The target is an SsgA family sporulation/cell division regulator from Actinomycetes.

Target sequence: MEAEYYSAVSEDGDRIEDPSEDALFMMIGDLDGTDNTFLAVRPAGGASGWSVSVTLLDGGRFEVVRRDTARDEHEVTVSASPNDIARELTIWLAARDTGAR

Starting nanobody, numbered sequentially along the chain: QVKLEESGGGLVQAGRSLRLSCAASEHTGPFDRMGWFRQAPGKERESVAVIYILEGSTSYADSVKGRFTISRDNAKKTLYLQMNSLKPEDTAVYYCAAQPLGDDEFSSWGQGTQVTVSS

In silico complex, binder last:
């Protein structure tokens, strides 16, 4: 598969194709309470039916929404740790790739 | 729970301009798309202009291309519609709408603002 499996885009316009765990960590850390309040990870082709959002909440916590309509998944979690979010998200995203042939 | 409120409507002469604003009353997002829709008396609601929040790309109905411009101010969480060269057929109630990230359709709607264009 090409380098455009999925991309991470933040509200302020930063975009990283096929982000590493470290890249996700940095993007989550760049969220703020004013004009860069969330980021999304979505499939590059547009038709996969899954998405992720990470939103900074008041109090320094993050709401993580993982949605995959093909697997009937919709999970909402809250975490204060960008590190844990980046790690867990990298695992979740990898599971999307291994289903493709 | 997002509440959208439109403002800037009114009575205006044909050929003039008007700018609509749409503000969220609560913390907004995450949205995939926001847009302006309109409904004239006796007609179905139609899409006027849509912006994809993260990509920044826009789309317009053919009837307004070149005259209307959609834009968004991220810091203010405000959506705008600049309407130039207004025509009587632009008379309608204009609605702001948003599609949350992960949803398939616009599901958050404002109350609407009346735009009346006199000839």
């Amino acid at each position: 598969m090409e380098a455009e499996y999925y991309s991470a885009v933040s509200e302020d316009g930063d975009r990283i194709e096929d982000p590493s765990e470290d890249a996700l960590f940095m993007m989550i850390g760049d969220l703020d309470g004013t004009d860069n309040t969330f980021l999304a990870v979505r499939p590059a082709g547009g038709a996969s039916g899954w998405s992720v959002s990470v939103t900074l909440l008041d109090g320094g916590r993050f709401e993580v929404v993982r949605r995959d309509t093909a697997r009937d998944e919709h999970e909402v979690t809250v975490s204060a740790s960008p590190n844990d979010i980046a790690r867990e998200l990298t695992i979740w995203l990898a599971a999307r790739d291994t289903g493709a042939r | 729970q997002v509440k959208l409120e439109e403002s800037g409507g009114g009575l205006v002469q044909a050929g003039r301009s008007l700018r609509l604003s749409c503000a969220a009353s609560e913390h907004t997002g995450p949205f995939d798309r926001m847009g302006w829709f309109r409904q004239a008396p006796g007609k179905e609601r139609e899409s006027v202009a849509v912006i994809y929040i993260l990509e920044g790309s826009t789309s317009y109905a053919d009837s307004v291309k070149g005259r209307f411009t959609i834009s968004r101010d991220n810091a203010k969480k405000t959506l705008y519609l600049q309407m130039n060269s207004l025509k009587p057929e632009d008379t309608a109630v204009y609605y702001c709408a948003a599609q949350p990230l992960g949803d398939d359709e616009f599901s958050s709607w404002g109350q609407g603002t009346q735009v009346t264009v006199s000839s």

All structures here are computed rather than measured, so read every effect on binding as a prediction.

## Step 1: D32N, L54Y and L101I

Problem: The starting nanobody is our working design, and the model cannot place it reliably on the target, so its residues have no known partners. What happens with a substitution in each binding loop: D32N in CDR1, L54Y in CDR2 and L101I in CDR3?

Solution: The variant is expected to be a weaker binder and is dropped. Its placement is also uncertain, so contacts cannot explain the decline.

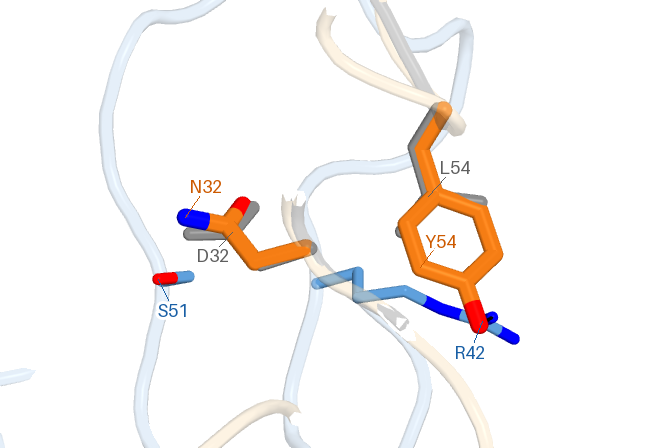
Binder L54Y and D32N near target R42 and S51, with old side chains in gray, new ones in orange and target residues in blue. Dashes in these pictures mark polar contacts in a single prediction; only those that persist from model to model count as bonds in the text.

## Step 2: D32Y, L54Q and G102E

Problem: Still without contacts to go on, what if D32Y adds an aromatic ring to CDR1, L54Q makes CDR2 more polar and G102E puts an acid in CDR3?

Solution: This combination underperforms in silico. Again no dependable pose emerges, and no single substitution can be blamed. The starting sequence stays.

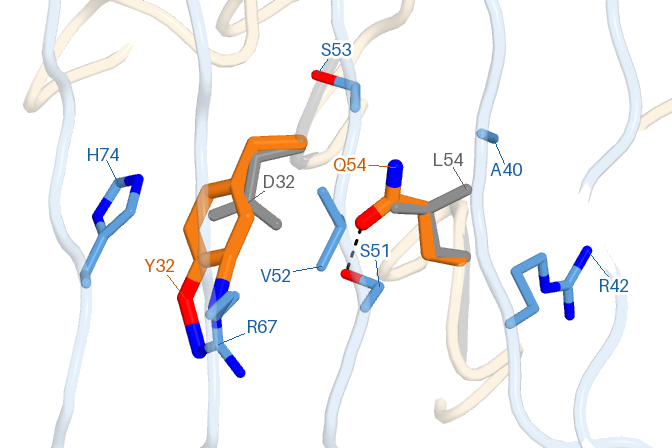
Binder L54Q and D32Y, with target residues including A40, R42, S53 and R67.

## Step 3: S107D

Problem: Binder S107 lies at the end of CDR3, with no established partner. What does the negative charge of S107D do?

Solution: The design is about as likely to bind as before, by the model, and serine stays. D107 makes no lasting contact with the target, which may be why its charge matters little.

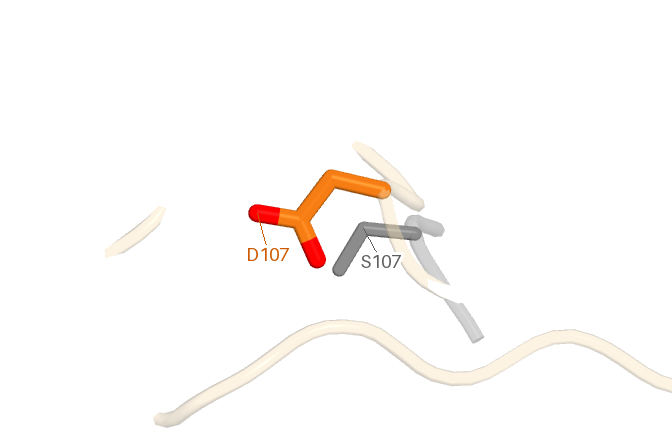
Binder S107D, with no target residue close enough to show.

## Step 4: D103E

Problem: D103E keeps a CDR3 acid but lengthens it by one carbon. The aspartate has no known contact so far. Does reach matter?

Solution: Predicted binding is essentially unchanged, and D103 is retained. The glutamate only grazes target R67, apparently too lightly for the opposite charges to bring a benefit.

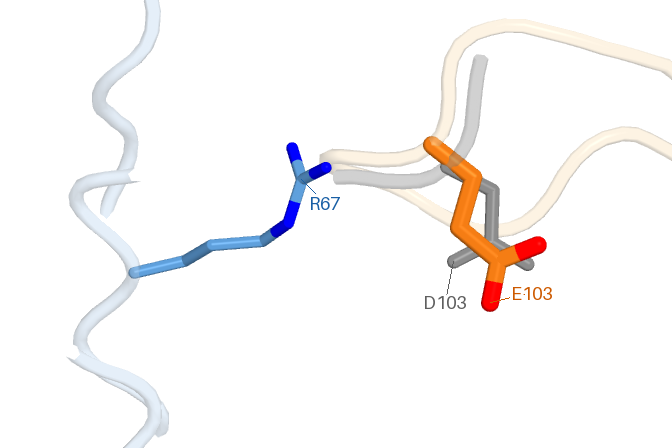
Binder D103E beside target R67.

## Step 5: G56R

Problem: G56 in the binder's CDR2 has no side chain and no assignable contact. How does G56R, which adds a long, positively charged one, fare?

Solution: G56R is predicted to stabilize the complex and joins the working design, which now has a credible pose. R56 hydrogen bonds to the backbone of target E11 and rests against D12. Arginine is a good hydrogen bond donor and complements this acidic loop, so it plausibly helps anchor the nanobody.

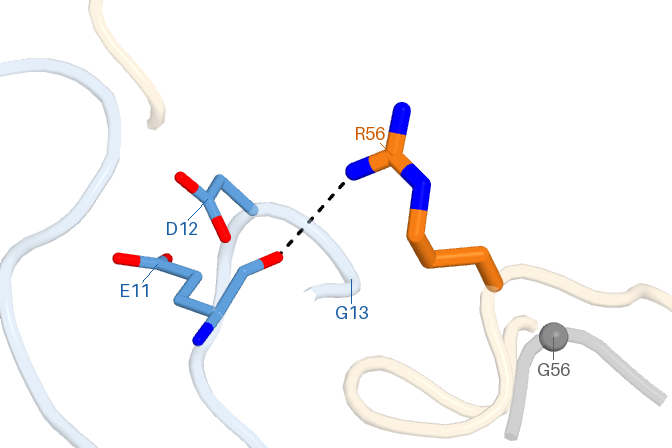
Binder G56R with target E11, D12 and G13.

## Step 6: I53Y

Problem: Binder I53, in CDR2, packs against F38 on a target strand. What comes of I53Y, which sets one aromatic residue beside another?

Solution: The variant is far less likely to bind, by the model, and its pose becomes unreliable. Aromatic rings can stack well, but tyrosine may be too bulky or too polar for this spot. I53 stays.

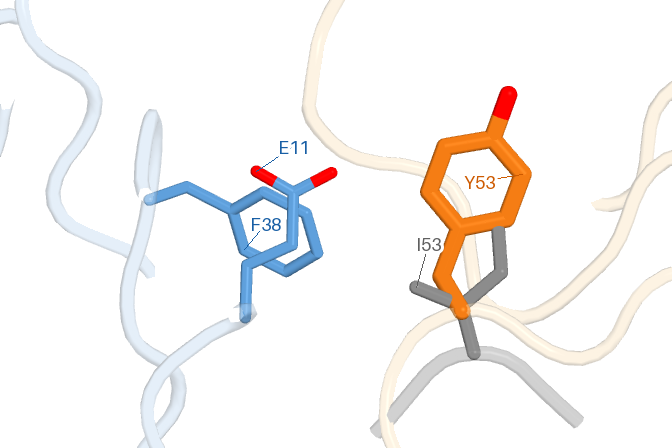
Binder I53Y with target E11 and F38.

## Step 7: P30L, F31M and L101M

Problem: In the binder's CDR1, P30 leans on target F38 and F31 just brushes it. In CDR3, L101 lies against target A40 and S53. What if P30L, F31M and L101M reshape all three while keeping them nonpolar?

Solution: The trio underperforms badly in silico and is discarded, with no clear pose left. Hydrophobicity alone seems insufficient. Shape or loop rigidity may matter too, though we cannot tell at which position.

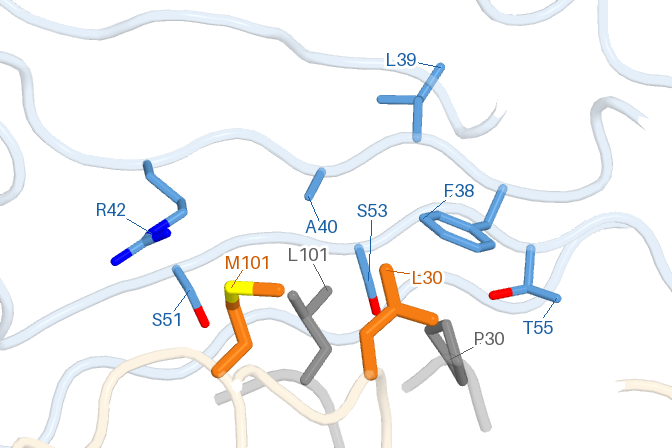
Binder L101M and P30L, with target residues including F38, A40 and S53.

## Step 8: L54I, R56T and G102V

Problem: Binder L54 nestles against target V9 and F38, R56 holds the E11–D12 loop, and the backbone of G102 hydrogen bonds to target R67. What is the effect of three beta-branched replacements, L54I, R56T and G102V?

Solution: Together they are predicted to destabilize the complex severely, and none is kept. The model can no longer settle on a placement. Losing the arginine that helped in step 5 is a reasonable suspect, but the other substitutions could contribute.

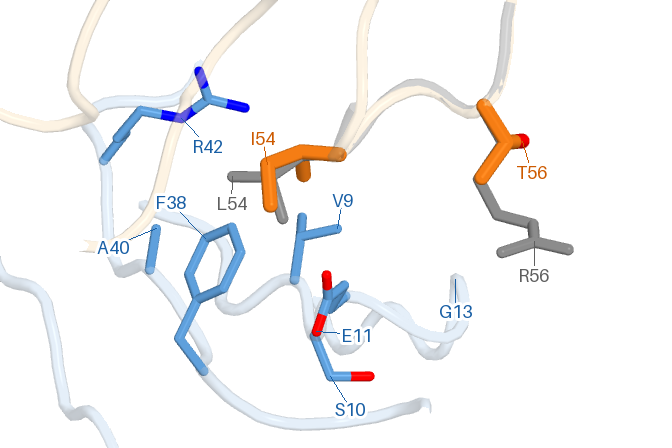
Binder L54I and R56T, with target residues including V9, E11 and F38.

## Step 9: L54Y

Problem: L54Y now appears on its own. How does tyrosine compare with the binder leucine that packs against target V9 and F38?

Solution: We get what is expected to be a much weaker binder, without a trustworthy pose. The patch probably suits a medium aliphatic side chain better than a long, rigid ring with a hydroxyl. L54 remains.

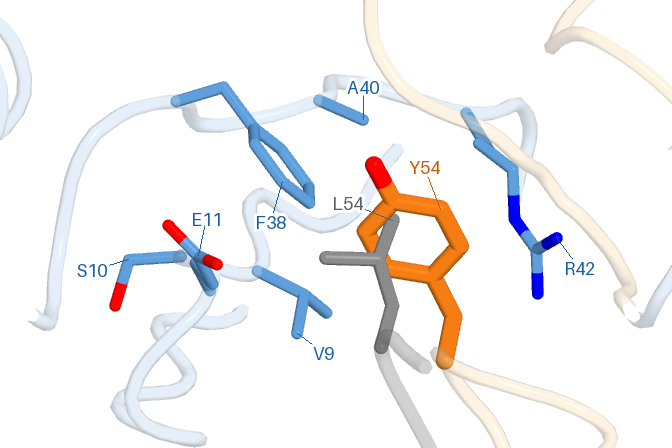
Binder L54Y, with target residues including V9, F38 and A40.

## Step 10: I53A

Problem: I53A trims the binder isoleucine that sits against target F38 to a methyl group. How does the interface respond?

Solution: I53A underperforms in silico, though less severely than I53Y, and is set aside. Alanine hardly reaches F38, and a salt bridge between binder framework residue R72 and target E11 disappears too. Isoleucine likely supplies packing that also keeps neighboring contacts aligned.

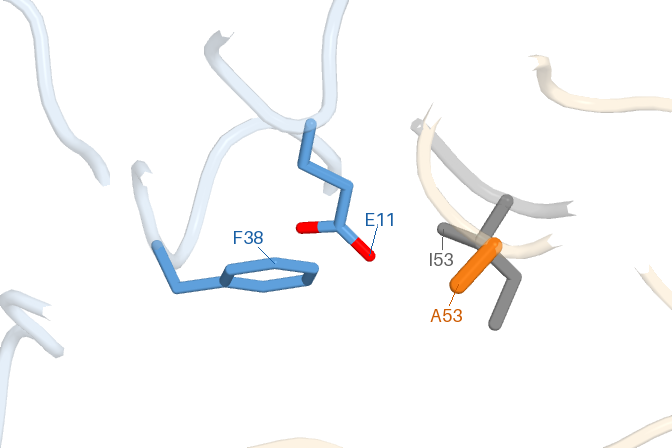
Binder I53A with target E11 and F38.

## Step 11: P30F, E55S and D104P

Problem: Binder P30 touches target F38, binder E55 in CDR2 forms a salt bridge with target R42, and D104 in CDR3 has no regular partner. What do P30F, E55S and D104P do together?

Solution: Binding becomes much less likely, by the model, and the pose is lost, so the working design stands. Added bulk at 30, the missing charge at 55 or a backbone constrained at 104 could each be responsible.

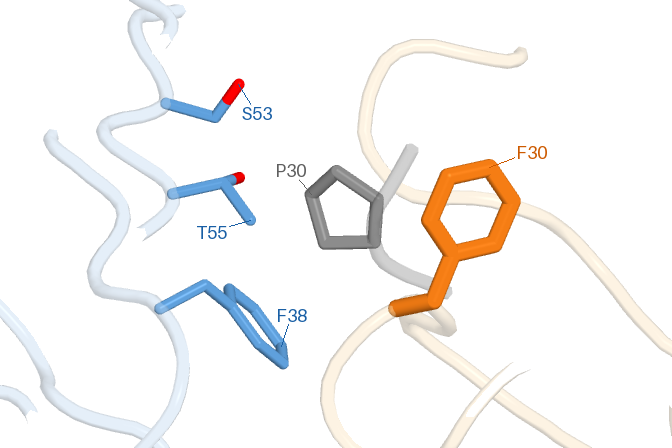
Binder P30F with target F38, S53 and T55.

## Step 12: L101D

Problem: Binder L101 packs on target A40 and S53, in the same set of strands as R42 and R67. What happens when L101D brings an acid to this area?

Solution: L101D is predicted to destabilize the complex sharply and is rejected. No convincing pose survives. The immediate partners are small and uncharged, so aspartate probably gives up nonpolar packing and pays to shed water, whatever arginines are nearby.

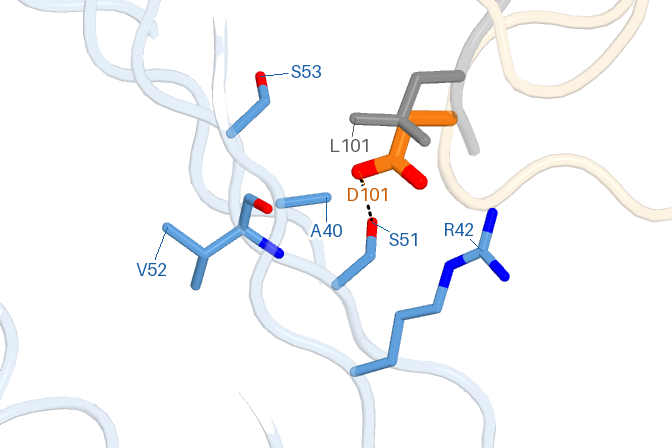
Binder L101D, with target residues including A40, R42 and S53.

## Step 13: I53K

Problem: Binder I53 contacts target F38, not far from the acidic E11. How does the positive charge of I53K fit in?

Solution: The lysine variant is expected to be a far weaker binder, and its position on the target is unresolved. With tyrosine, alanine and lysine all falling short, this site seems to need a compact nonpolar group large enough to reach F38. Isoleucine stays.

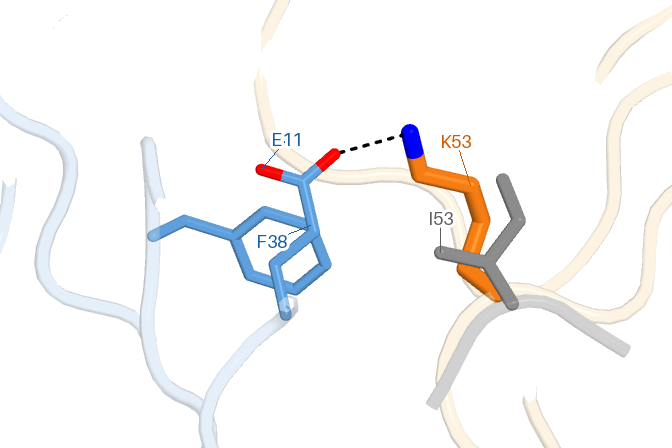
Binder I53K with target E11 and F38.

## Step 14: F31G

Problem: Binder F31 makes only glancing contact with target F38. What follows when F31G removes its side chain?

Solution: The design is less likely to bind, by the model, and no longer docks consistently, so F31 is kept. Such a faint contact hardly explains this. The ring may support CDR1 from within, or glycine may leave the loop too flexible.

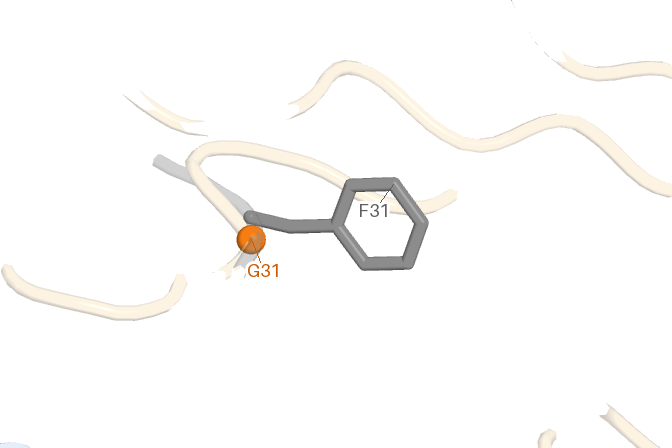
Binder F31G, with no target residue in drawing range.

## Step 15: Q99G, P100L and E105G

Problem: None of the binder's CDR3 residues Q99, P100 and E105 holds a steady contact with the target. What do Q99G, P100L and E105G change?

Solution: In silico, the variant performs about level with the working design and is not adopted. The new residues also stay clear of the target, while the backbone hydrogen bond from binder G102 to target R67 is lost. The substitutions could be individually neutral or could offset each other.

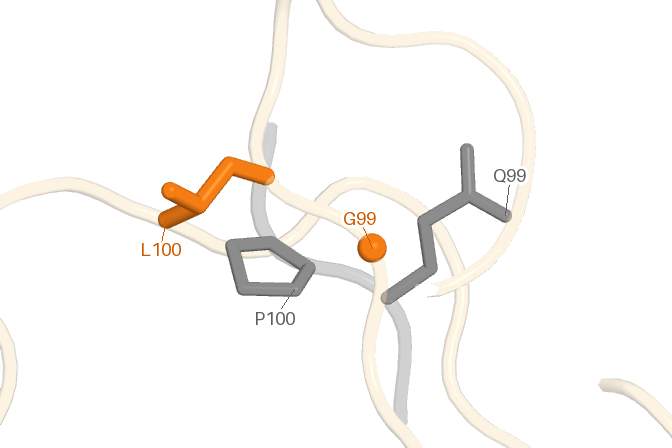
Binder Q99G and P100L, with no target residue near enough to appear.

## Step 16: P30S

Problem: Binder P30 packs against target F38. What if P30S exchanges its rigid ring for a small, polar side chain?

Solution: The predicted stability of the complex is about the same, and P30 stays. The pose shifts, however. S30 hydrogen bonds to target S53, binder E26 bonds to target H74, and binder H27 packs on target T55 and bonds to E63.

Meanwhile, binder R56 loses its bond to the target's E11 backbone, L101 leaves target S53, and G102 lets go of target R67. The gains in CDR1 appear to balance the losses in the other loops.

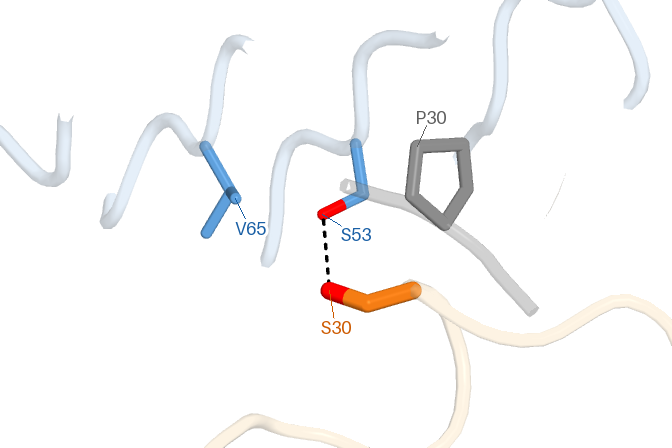
Binder P30S with target S53 and V65.

## Step 17: P100L

Problem: Binder P100 has no consistent target contact. What does P100L do without Q99G and E105G alongside it?

Solution: It outperforms the working design by a wide margin in silico and is carried forward. L100 itself still makes no steady contact, but its surroundings change. Binder T28 now packs on target V76, and the G29 backbone hydrogen bonds to target E63. Target R67 bonds to the backbone of binder L101 instead of G102, and the salt bridge from binder E55 to target R42 is lost.

Removing proline's backbone constraint may let CDR3, and CDR1 with it, seat better. In step 15, Q99G, E105G or both evidently masked this benefit.

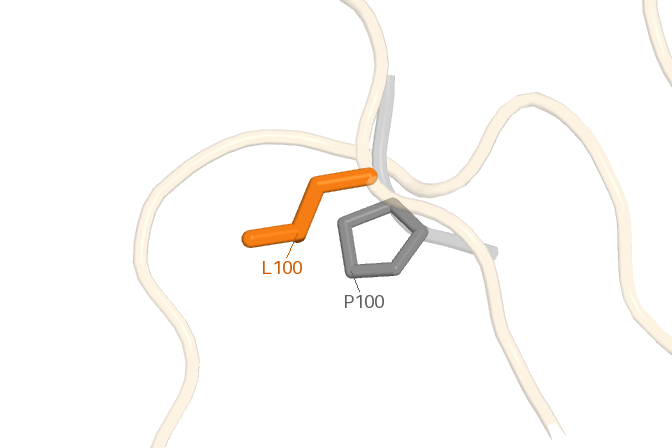
Binder P100L, with no target residue close enough to draw.

## Step 18: S107D

Problem: In the updated working design, binder S107 has no stable partner on the target. How does S107D behave in this setting?

Solution: The variant is expected to be neither a stronger nor a weaker binder, and S107 is left in place. As in step 3, the aspartate does not engage the target, suggesting that this position lies outside the interface.

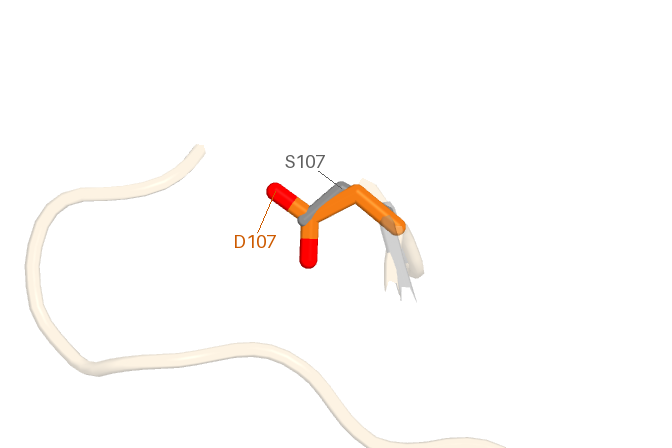
Binder S107D, with no target residue within range.

## Step 19: R33Y, Q99G and L101V

Problem: Binder R33 in CDR1 and Q99 in CDR3 lack steady target contacts. L101 packs on target A40 and S53 and bonds to R67 through its backbone. What results from combining R33Y, Q99G and L101V?

Solution: The set is predicted to stabilize the complex, and all three are kept. V101 preserves the leucine's contacts and adds packing against target F38, so the shorter, branched side chain may fit more snugly. Y33 and G99 form no steady contacts but could influence loop shape, so the gain cannot be assigned to valine alone.

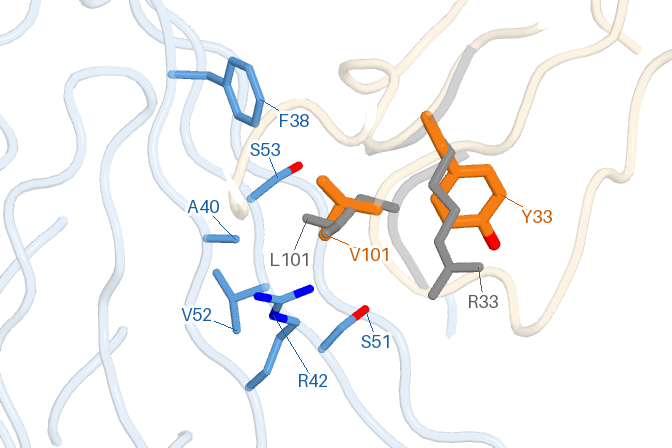
Binder L101V and R33Y, with target residues including F38, A40 and S53.

## What the target wants

The best design overall carries R33Y, G56R, Q99G, P100L and L101V. It has a confidently modeled interface and is expected to be a much stronger binder than the starting nanobody.

Final sequence: QVKLEESGGGLVQAGRSLRLSCAASEHTGPFDYMGWFRQAPGKERESVAVIYILERSTSYADSVKGRFTISRDNAKKTLYLQMNSLKPEDTAVYYCAAGLVGDDEFSSWGQGTQVTVSS

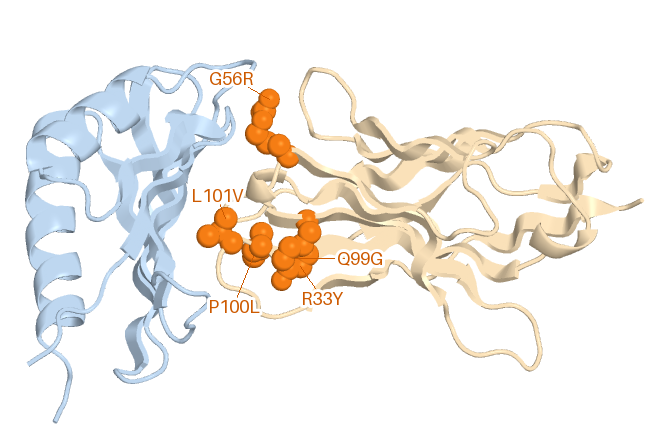
The whole final complex, with the target in pale blue, the binder in pale orange and side chains that differ from the start as orange spheres.

The predictions favor a closely fitted nonpolar center around target F38, which binder P30, I53, L54 and V101 all touch. L54 also reaches target V9, and V101 covers target A40 and S53. Medium aliphatic side chains suit binder positions 53, 54 and 101. Position 30 is more forgiving, accepting serine with a shift in pose.

Around that center, the models favor complementary charges. Basic binder residues meet the target's acidic loop: R56 bonds to the E11 backbone and packs on D12, while framework R72 and K76 form salt bridges with E11. K76 also bonds to the backbone of target T34. Acidic binder residues meet the arginines on the target's strands, D32 pairing with R42 and D103 with R67. Of these positions, only 56 shows a gain from a single substitution.

Loop shape appears to matter as well. The predictions prefer leucine to proline at binder position 100, a change that brings packing from T28 to target V76 and backbone bonds from binder positions 29 and 101 to target E63 and R67. They argue against tyrosine at binder 53 or 54, lysine or alanine at 53, aspartate at 101, and replacing F31 with glycine.